Scientist: The target is an adenylyltransferase SoFic-like C-terminal domain-containing protein from Alphaproteobacteria: MNAGEASVATEARGVAQTAKDTLALIEGMRVLMADYKQRIRADHPKGYSQDLLNELFRHPYTRIKYVEQELGVSRPTATKYLDTLAAAGFLDKQRIGRNNYYMNQRLVALFVDGAA

The starting nanobody, numbered sequentially, is: EVQLVESGGGVVQPGGSLRLSCAASGFSFRYQVLYWYRQAAGIERELIASILGEKFPYYVKSVKGRFTISRDNSENTMYLQMNSLRAEDTGLYYCAKYRLNDGYPDYDDLEDFFYWGQGTLVTVSS

Here is the predicted structure of the unmutated complex.
């Protein structure tokens, strides 16, 4: 194999690996959503809705205000949903300045571990 | 072709320990949530633990504090360390991963949602 053929083979392998990593990351996100759906529906059925699940995966974090807006629920109800999920380990509640943020740390971990 | 192969089951006295392994192939191991289920005679399979990456284990109440799930991405292997075993831990232990069938709207059977291994038998008896 000459140097030109070796270089082309290396570039082709790099492109194939990047596409494979992207597809695997997307599958991992879908599996994580399915895992959350199964566990939240089983353990916390009163607070579960597809709209809540979608909000948890819209960004790597959410806030009470976002849950109010996206679900059309009161602030006490949105707070109860998010605090229940944080106590159950689905979210990590962090205070940044005056505001509480609820981090989806498992979703963040997929991006960090899959970044290559 | 997804394959999951469990090993490490055996007979142990109450209070004893076992370490189970699940060798995985046919999918991108590092991105997946992976599961341990168990099945005692006469009941349905029950989730006991899951893990995402190295840092996000989950355990049901009955095993939390006694069992440790871990994984080695370089070996494509998941582990379950079982300590302080009790008679009620007796059963077939399965590793599992979600099967993402986008056109499959009917979830009547747990087996339809997952790829399963063949299981490894754990017997806790005096």
């Amino acid at each position: 194999m000459n140097a030109g053929e070796a270089s082309v083979a290396t570039e082709a392998r790099g492109v194939a690996q990047t596409a494979k990593d992207t597809l695997a990351l997307i599958e991992g996100m879908r599996v994580l959503m399915a895992d959350y759906k199964q566990r939240i529906r089983a353990d916390h059925p009163k607070g579960y809705s597809q709209d809540l699940l979608n909000e948890l995966f819209r960004h790597p974090y959410t806030r009470i205000k976002y849950v109010e807006q996206e679900l059309g629920v009161s602030r006490p109800t949105a707070t109860k949903y998010l605090d229940t999920l944080a106590a159950a380990g689905f979210l990590d509640k962090q205070r940044i300045g005056r505001n509480n943020y609820y981090m989806n740390q498992r979703l963040v971990a997929l991006f960090v571990d899959g970044a290559a | 072709e997804v394959q999951l192969v469990e090993s490490g089951g055996g007979v142990v006295q109450p209070g004893g320990s076992l370490r189970l392994s699940c060798a995985a192939s046919g999918f991108s191991f590092r991105y997946q949530v992976l599961y341990w289920y168990r099945q005692a005679a006469g009941i349905e399979r029950e989730l006991i633990a899951s893990i995402l990456g190295e840092k996000f284990p989950y355990y049901v109440k009955s095993v939390k504090g006694r069992f440790t799930i871990s994984r080695d991405n370089s070996e494509n292997t998941m582990y379950l360390q079982m300590n302080s075993l009790r008679a009620e831990d007796t059963g077939l232990y399965y590793c599992a991963k979600y099967r993402l069938n986008d056109g499959y709207p009917d979830y009547d059977d747990l087996e339809d949602f997952f790829y399963w291994g063949q299981g490894t038998l754990v017997t806790v008896s005096s």

Colleague: Every structure and binding outcome here is predicted, not measured.

Scientist: Binder Y98 lies against target V31, A34 and D35 and hydrogen-bonds to Q38, which binder F114 grazes. Binder N101 has no steady contact. Do Y98I, N101D and F114Y make a better predicted binder?

Colleague: Yes, and this becomes the current lead. I98 keeps the packing, Y114 now hydrogen-bonds to Q38, and binder Y37 loses its own Q38 bond. Binder Q32, Y107 and F113 gain contacts, perhaps because smaller isoleucine lets them approach.

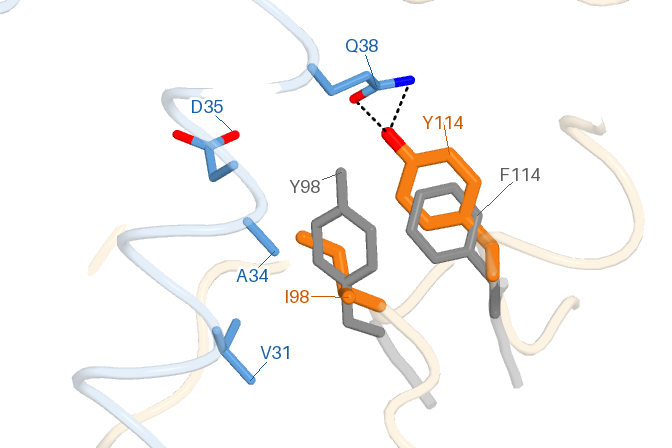
Y98I and F114Y near target V31, A34, D35 and Q38, with old side chains gray, new ones orange and target residues blue. These views use one predicted model apiece and draw its polar contacts as dashes; some don't hold up in repeat predictions, and the text doesn't count them.

Scientist: Binder Y31 touches target A24, L25 and G114, while binder D112 has no stable partner. What happens to predicted binding with Y31L and D112Y?

Colleague: It improves, and both mutations carry forward. L31 additionally reaches target L110 and D113, while Y112 stays unengaged. Leucine may fit this largely nonpolar patch better, though neither mutation is isolated.

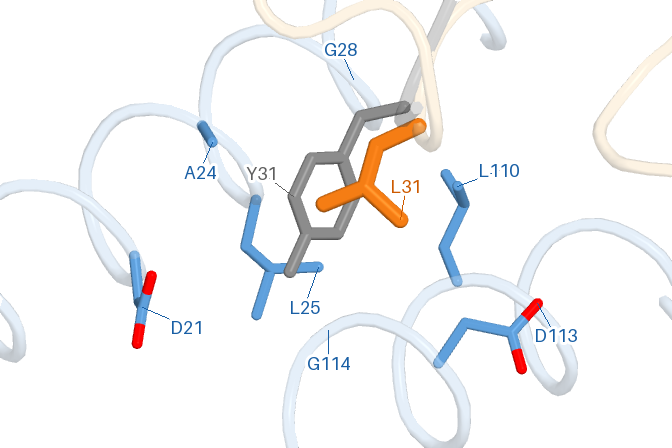
Y31L near target A24, L25, L110, D113 and G114.

Scientist: Binder Y107 rests on target A34 and K37, and binder F113 on Q38; binder E111 lacks steady contact. Is the Y107F, E111D, F113L design predicted to be stronger or weaker than the current lead?

Colleague: Weaker. All three positions keep their contact patterns, so the contacts don't explain it.

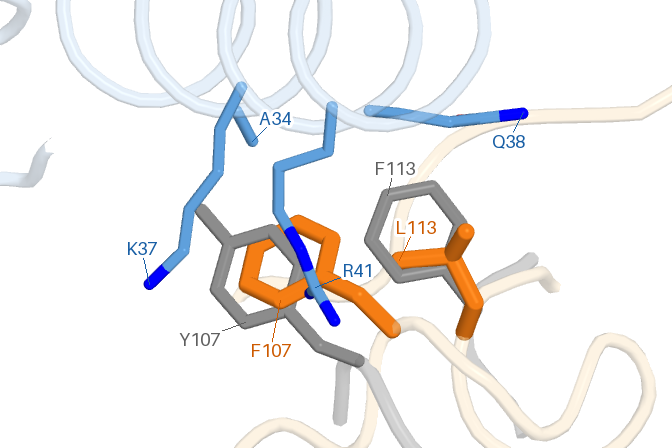
Y107F and F113L near target A34, K37 and Q38.

Scientist: Binder L31 covers the target's A24 patch, Y35 hydrogen-bonds to target D35, and L100 meets target R30 and V31. Is a design with L31H, Y35W and L100Y expected to out-bind the current lead?

Colleague: No, it falls far short, with no reliable bound arrangement. Tryptophan lacks the hydroxyl that suits aspartate, and larger rings may crowd the helix, but the causes can't be separated.

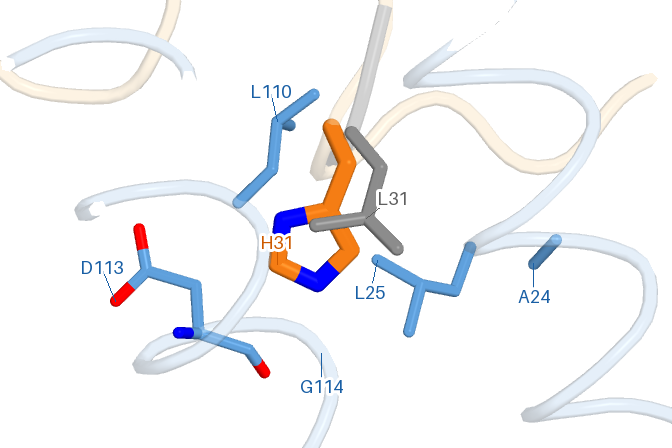
L31H, overlaid on the earlier pose, near target A24, L25 and L110.

Scientist: Binder F56 lies on target Q105, R106 and A109, while binder F113 and Y114 engage Q38. How should F56W, F113L and Y114S rank against the current lead in predicted binding?

Colleague: Far below it, and the binder can't be placed confidently. Serine is probably too short to reach Q38, and tryptophan may be too bulky.

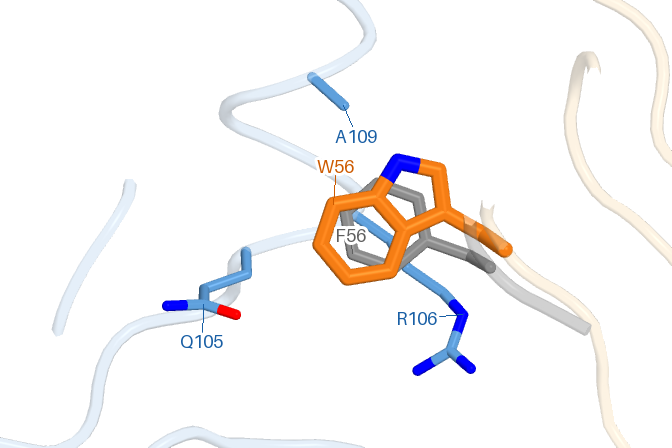
F56W near target Q105, R106 and A109.

Scientist: Binder L52 touches target L32, R106 and L110, with binder L31 on the A24 patch and F113 on Q38. Is the computed effect of L31F, L52A and F113L on affinity positive, negative or null?

Colleague: Strongly negative, with no trustworthy complex. One possibility is that alanine leaves a gap where L52 covered hydrophobic surface.

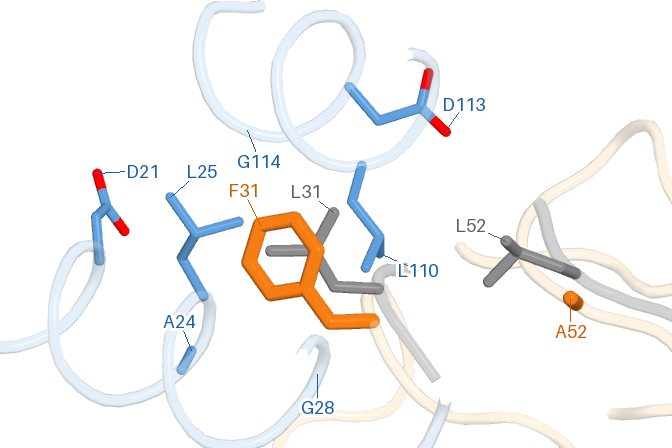
L31F and L52A near target A24, L25 and L110.

Scientist: Binder V33 sits against target V31, L32 and D35. Does V33I, with L31Y at the A24 patch and F113L beside Q38, make a better predicted binder?

Colleague: No, a much worse one. I33 keeps valine's partners, but Y31 misses target L110 and D113, and L113 slips from Q38. That lost packing may outweigh a new salt bridge from binder K55 to target D113.

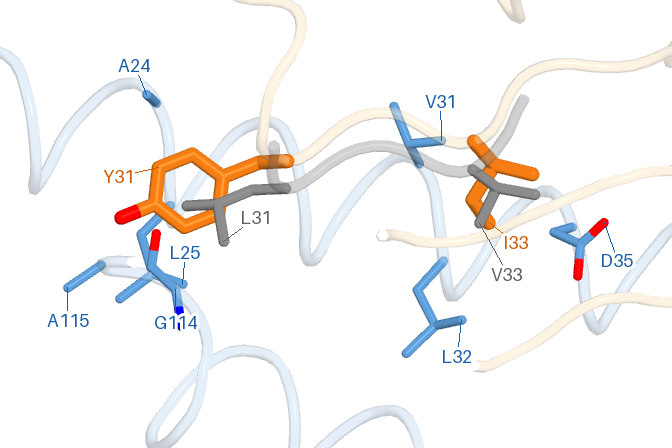
L31Y and V33I near target A24, L25, V31, L32 and D35.

Scientist: Binder G53 has no steady contact, while F113 and Y114 hold target Q38. What happens to modelled binding with G53S, F113L and Y114D?

Colleague: It gets much weaker, and the bound geometry is uncertain. Short, charged aspartate is probably a poor substitute for the tyrosine reaching Q38.

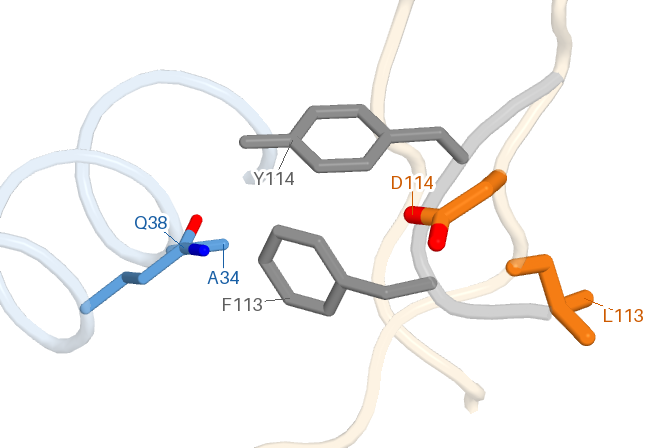
F113L and Y114D, overlaid on the earlier pose, near target A34 and Q38.

Scientist: Take just L31F and V33I, at the positions touching the target's A24 and V31 patches. Is that design predicted to be stronger or weaker than the current lead?

Colleague: Neither; it's about equivalent, so the lead stays. Both positions keep their partners, though binder L52 loses target L32. These hydrophobic replacements seem tolerated together.

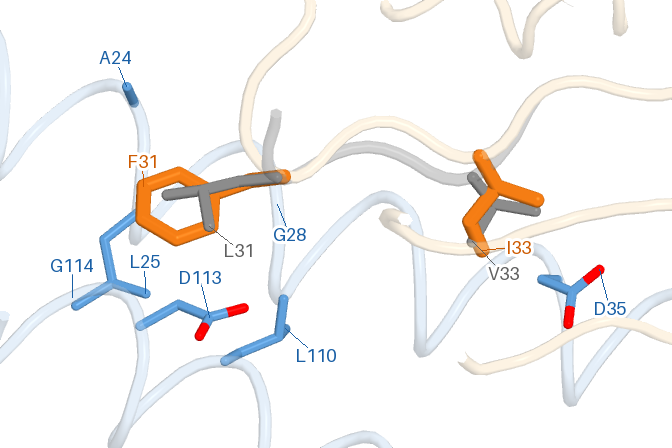
L31F and V33I near target A24, L25, D35 and L110.

Scientist: Can L31F and V33I out-bind the current lead in the predictions if F113L also replaces the ring against target Q38?

Colleague: No, that falls short. L113 still touches Q38, but binder I98 loses target V31. Only F113L separates this from the previous design, so it appears costly in this setting. The matching Y31 design fares worse still, suggesting that a hydroxyl there is unwelcome.

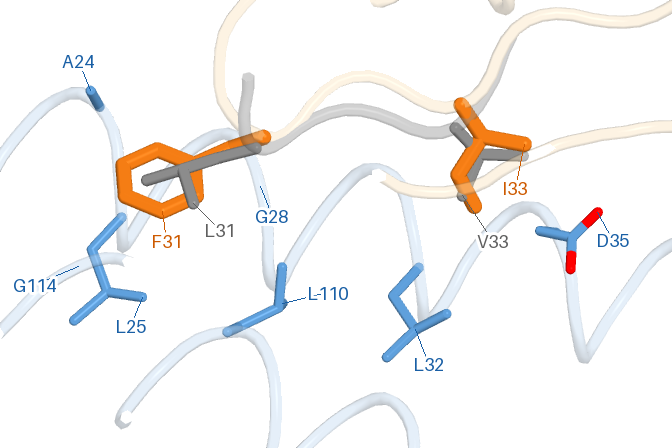
L31F and V33I near target A24, L25, L32 and D35.

Scientist: Binder G53 is unengaged, Y107 touches target A34 and K37, and F113 touches target Q38. Where do G53S, Y107F and F113L rank against the current lead in predicted binding?

Colleague: Above it, and all three carry forward. F107 extends to Q38, L113 stays on it, and binder Y37 regains its Q38 hydrogen bond. The weaker Y107F, F113L design has E111D instead of G53S, so serine may help, D111 may hurt, or both. S53 makes no steady contact, but might stiffen its loop.

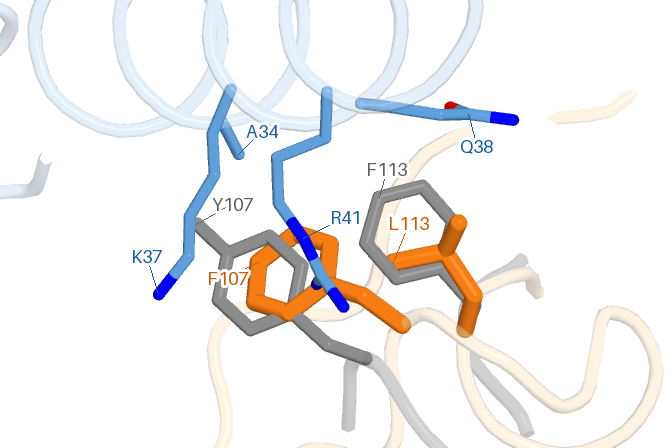
Y107F and F113L near target A34, K37, Q38 and R41.

Scientist: Binder F56 covers target Q105, R106 and A109, and F107 covers target A34, K37 and Q38. Is the predicted effect of F56M and F107L on affinity positive, negative or null?

Colleague: Strongly negative, without a dependable complex. Flat rings may cover these helix surfaces better than aliphatic chains, though either mutation could be responsible.

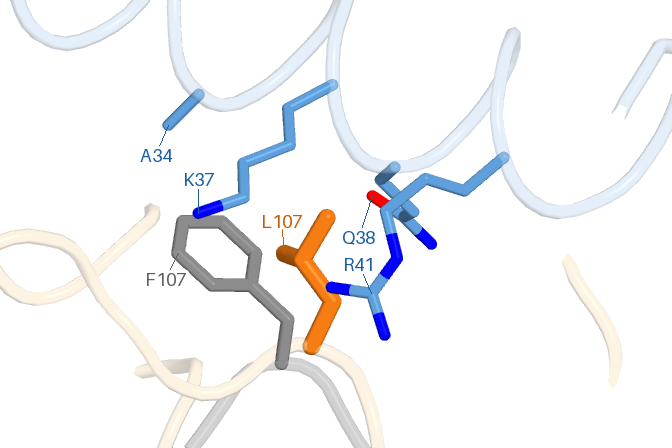
F107L near target A34, K37 and Q38.

Scientist: Binder V33 meets target V31, L32 and D35, and L100 meets target E27, R30 and V31; binder K55 has no stable partner. Do V33I, K55S and L100Y make a better predicted binder?

Colleague: No, a far worse one, with no clear placement. Both designs containing L100Y do very poorly, hinting that tyrosine is too large there, but neither isolates it.

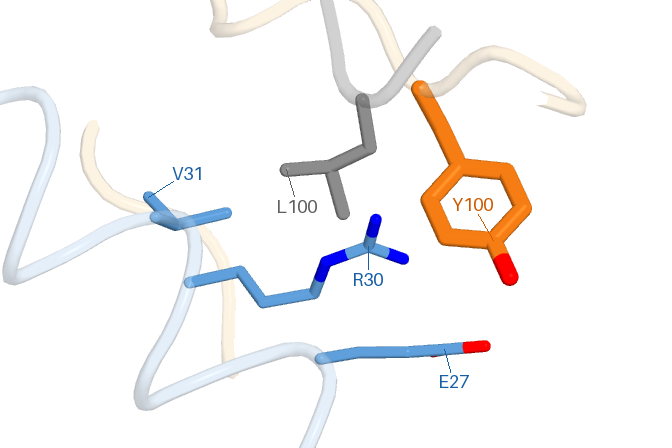
L100Y near target E27, R30 and V31.

Scientist: Binder S28 touches target A24, and L31 spans target A24, L25, L110 and D113. The binder's own L110 brushes Q38. What happens to predicted binding with S28A, L31H and L110S?

Colleague: It weakens. A28 and H31 touch only A24, S110 grazes target R41, and binder R30 and Y37 lose hydrogen bonds. Polar histidine probably suits the patch poorly, and new CDR3 contacts with target R30 apparently don't compensate.

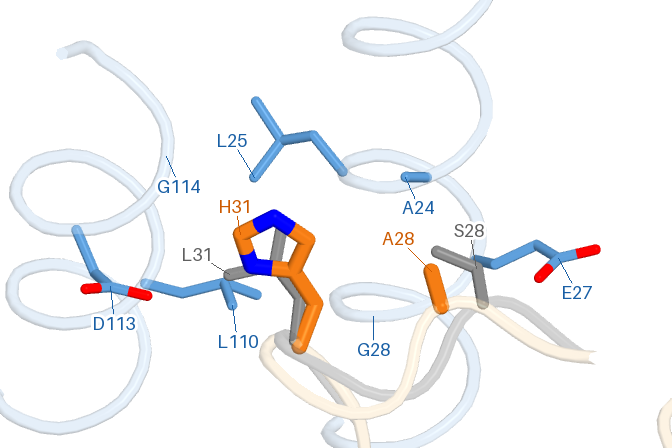
L31H and S28A near target A24, L25, L110 and D113.

Scientist: Binder I98 lies on target V31, A34 and D35, F107 spans target A34, K37 and Q38, and Y114 hydrogen-bonds to Q38. Is a design with I98A, F107L and Y114S expected to out-bind the current lead?

Colleague: No, it falls far short, and no reliable arrangement emerges. Shrinking all three likely strips packing and a hydrogen bond from one helix.

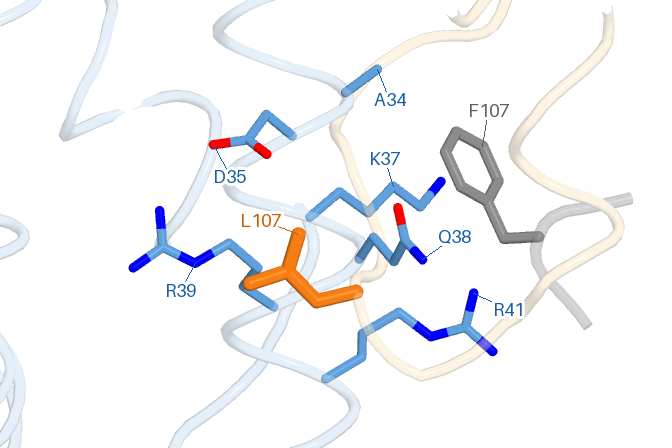
F107L, overlaid on the earlier pose, near target A34, K37 and Q38.

Scientist: Which design is best overall?

Colleague: The one carrying Y31L, G53S, Y98I, N101D, Y107F, D112Y, F113L and F114Y. It is predicted to bind far better than the start, with a moderately confident interface: EVQLVESGGGVVQPGGSLRLSCAASGFSFRLQVLYWYRQAAGIERELIASILSEKFPYYVKSVKGRFTISRDNSENTMYLQMNSLRAEDTGLYYCAKIRLDDGYPDFDDLEYLYYWGQGTLVTVSS

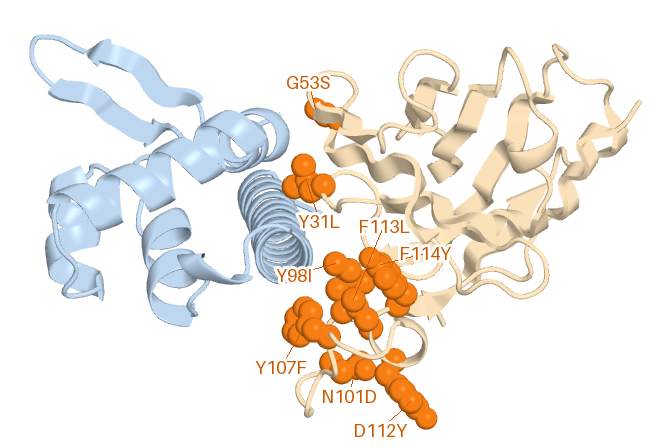
The final complex, with the target pale blue, the binder pale orange and side chains changed from the start as orange spheres.

Scientist: What does this target want from a binder?

Colleague: The predictions favor hydrophobic cover along its helices. Binder V33, I98, L100 and F107 line the target stretch from E27 to Q38, while binder L52 and F56 cover the stretch from Q105 to L110. At binder position 31, leucine suits the target's A24 patch, and phenylalanine is tolerated alongside I33.

Polar groups complete the modelled interface. Binder Y35 hydrogen-bonds to target D35, and binder Y37 and Y114 to target Q38. Binder R30 and D108 form salt bridges with target D21 and R41, respectively.

The predictions disfavor designs with tyrosine or histidine at binder position 31, larger rings at 35, 56 or 100, loss of the ring at 56 or 107, or short side chains at 52, 98 or 114. Leucine at 113 depends on its accompanying mutations. Most of this evidence comes from combined changes, so single-position preferences remain inferences.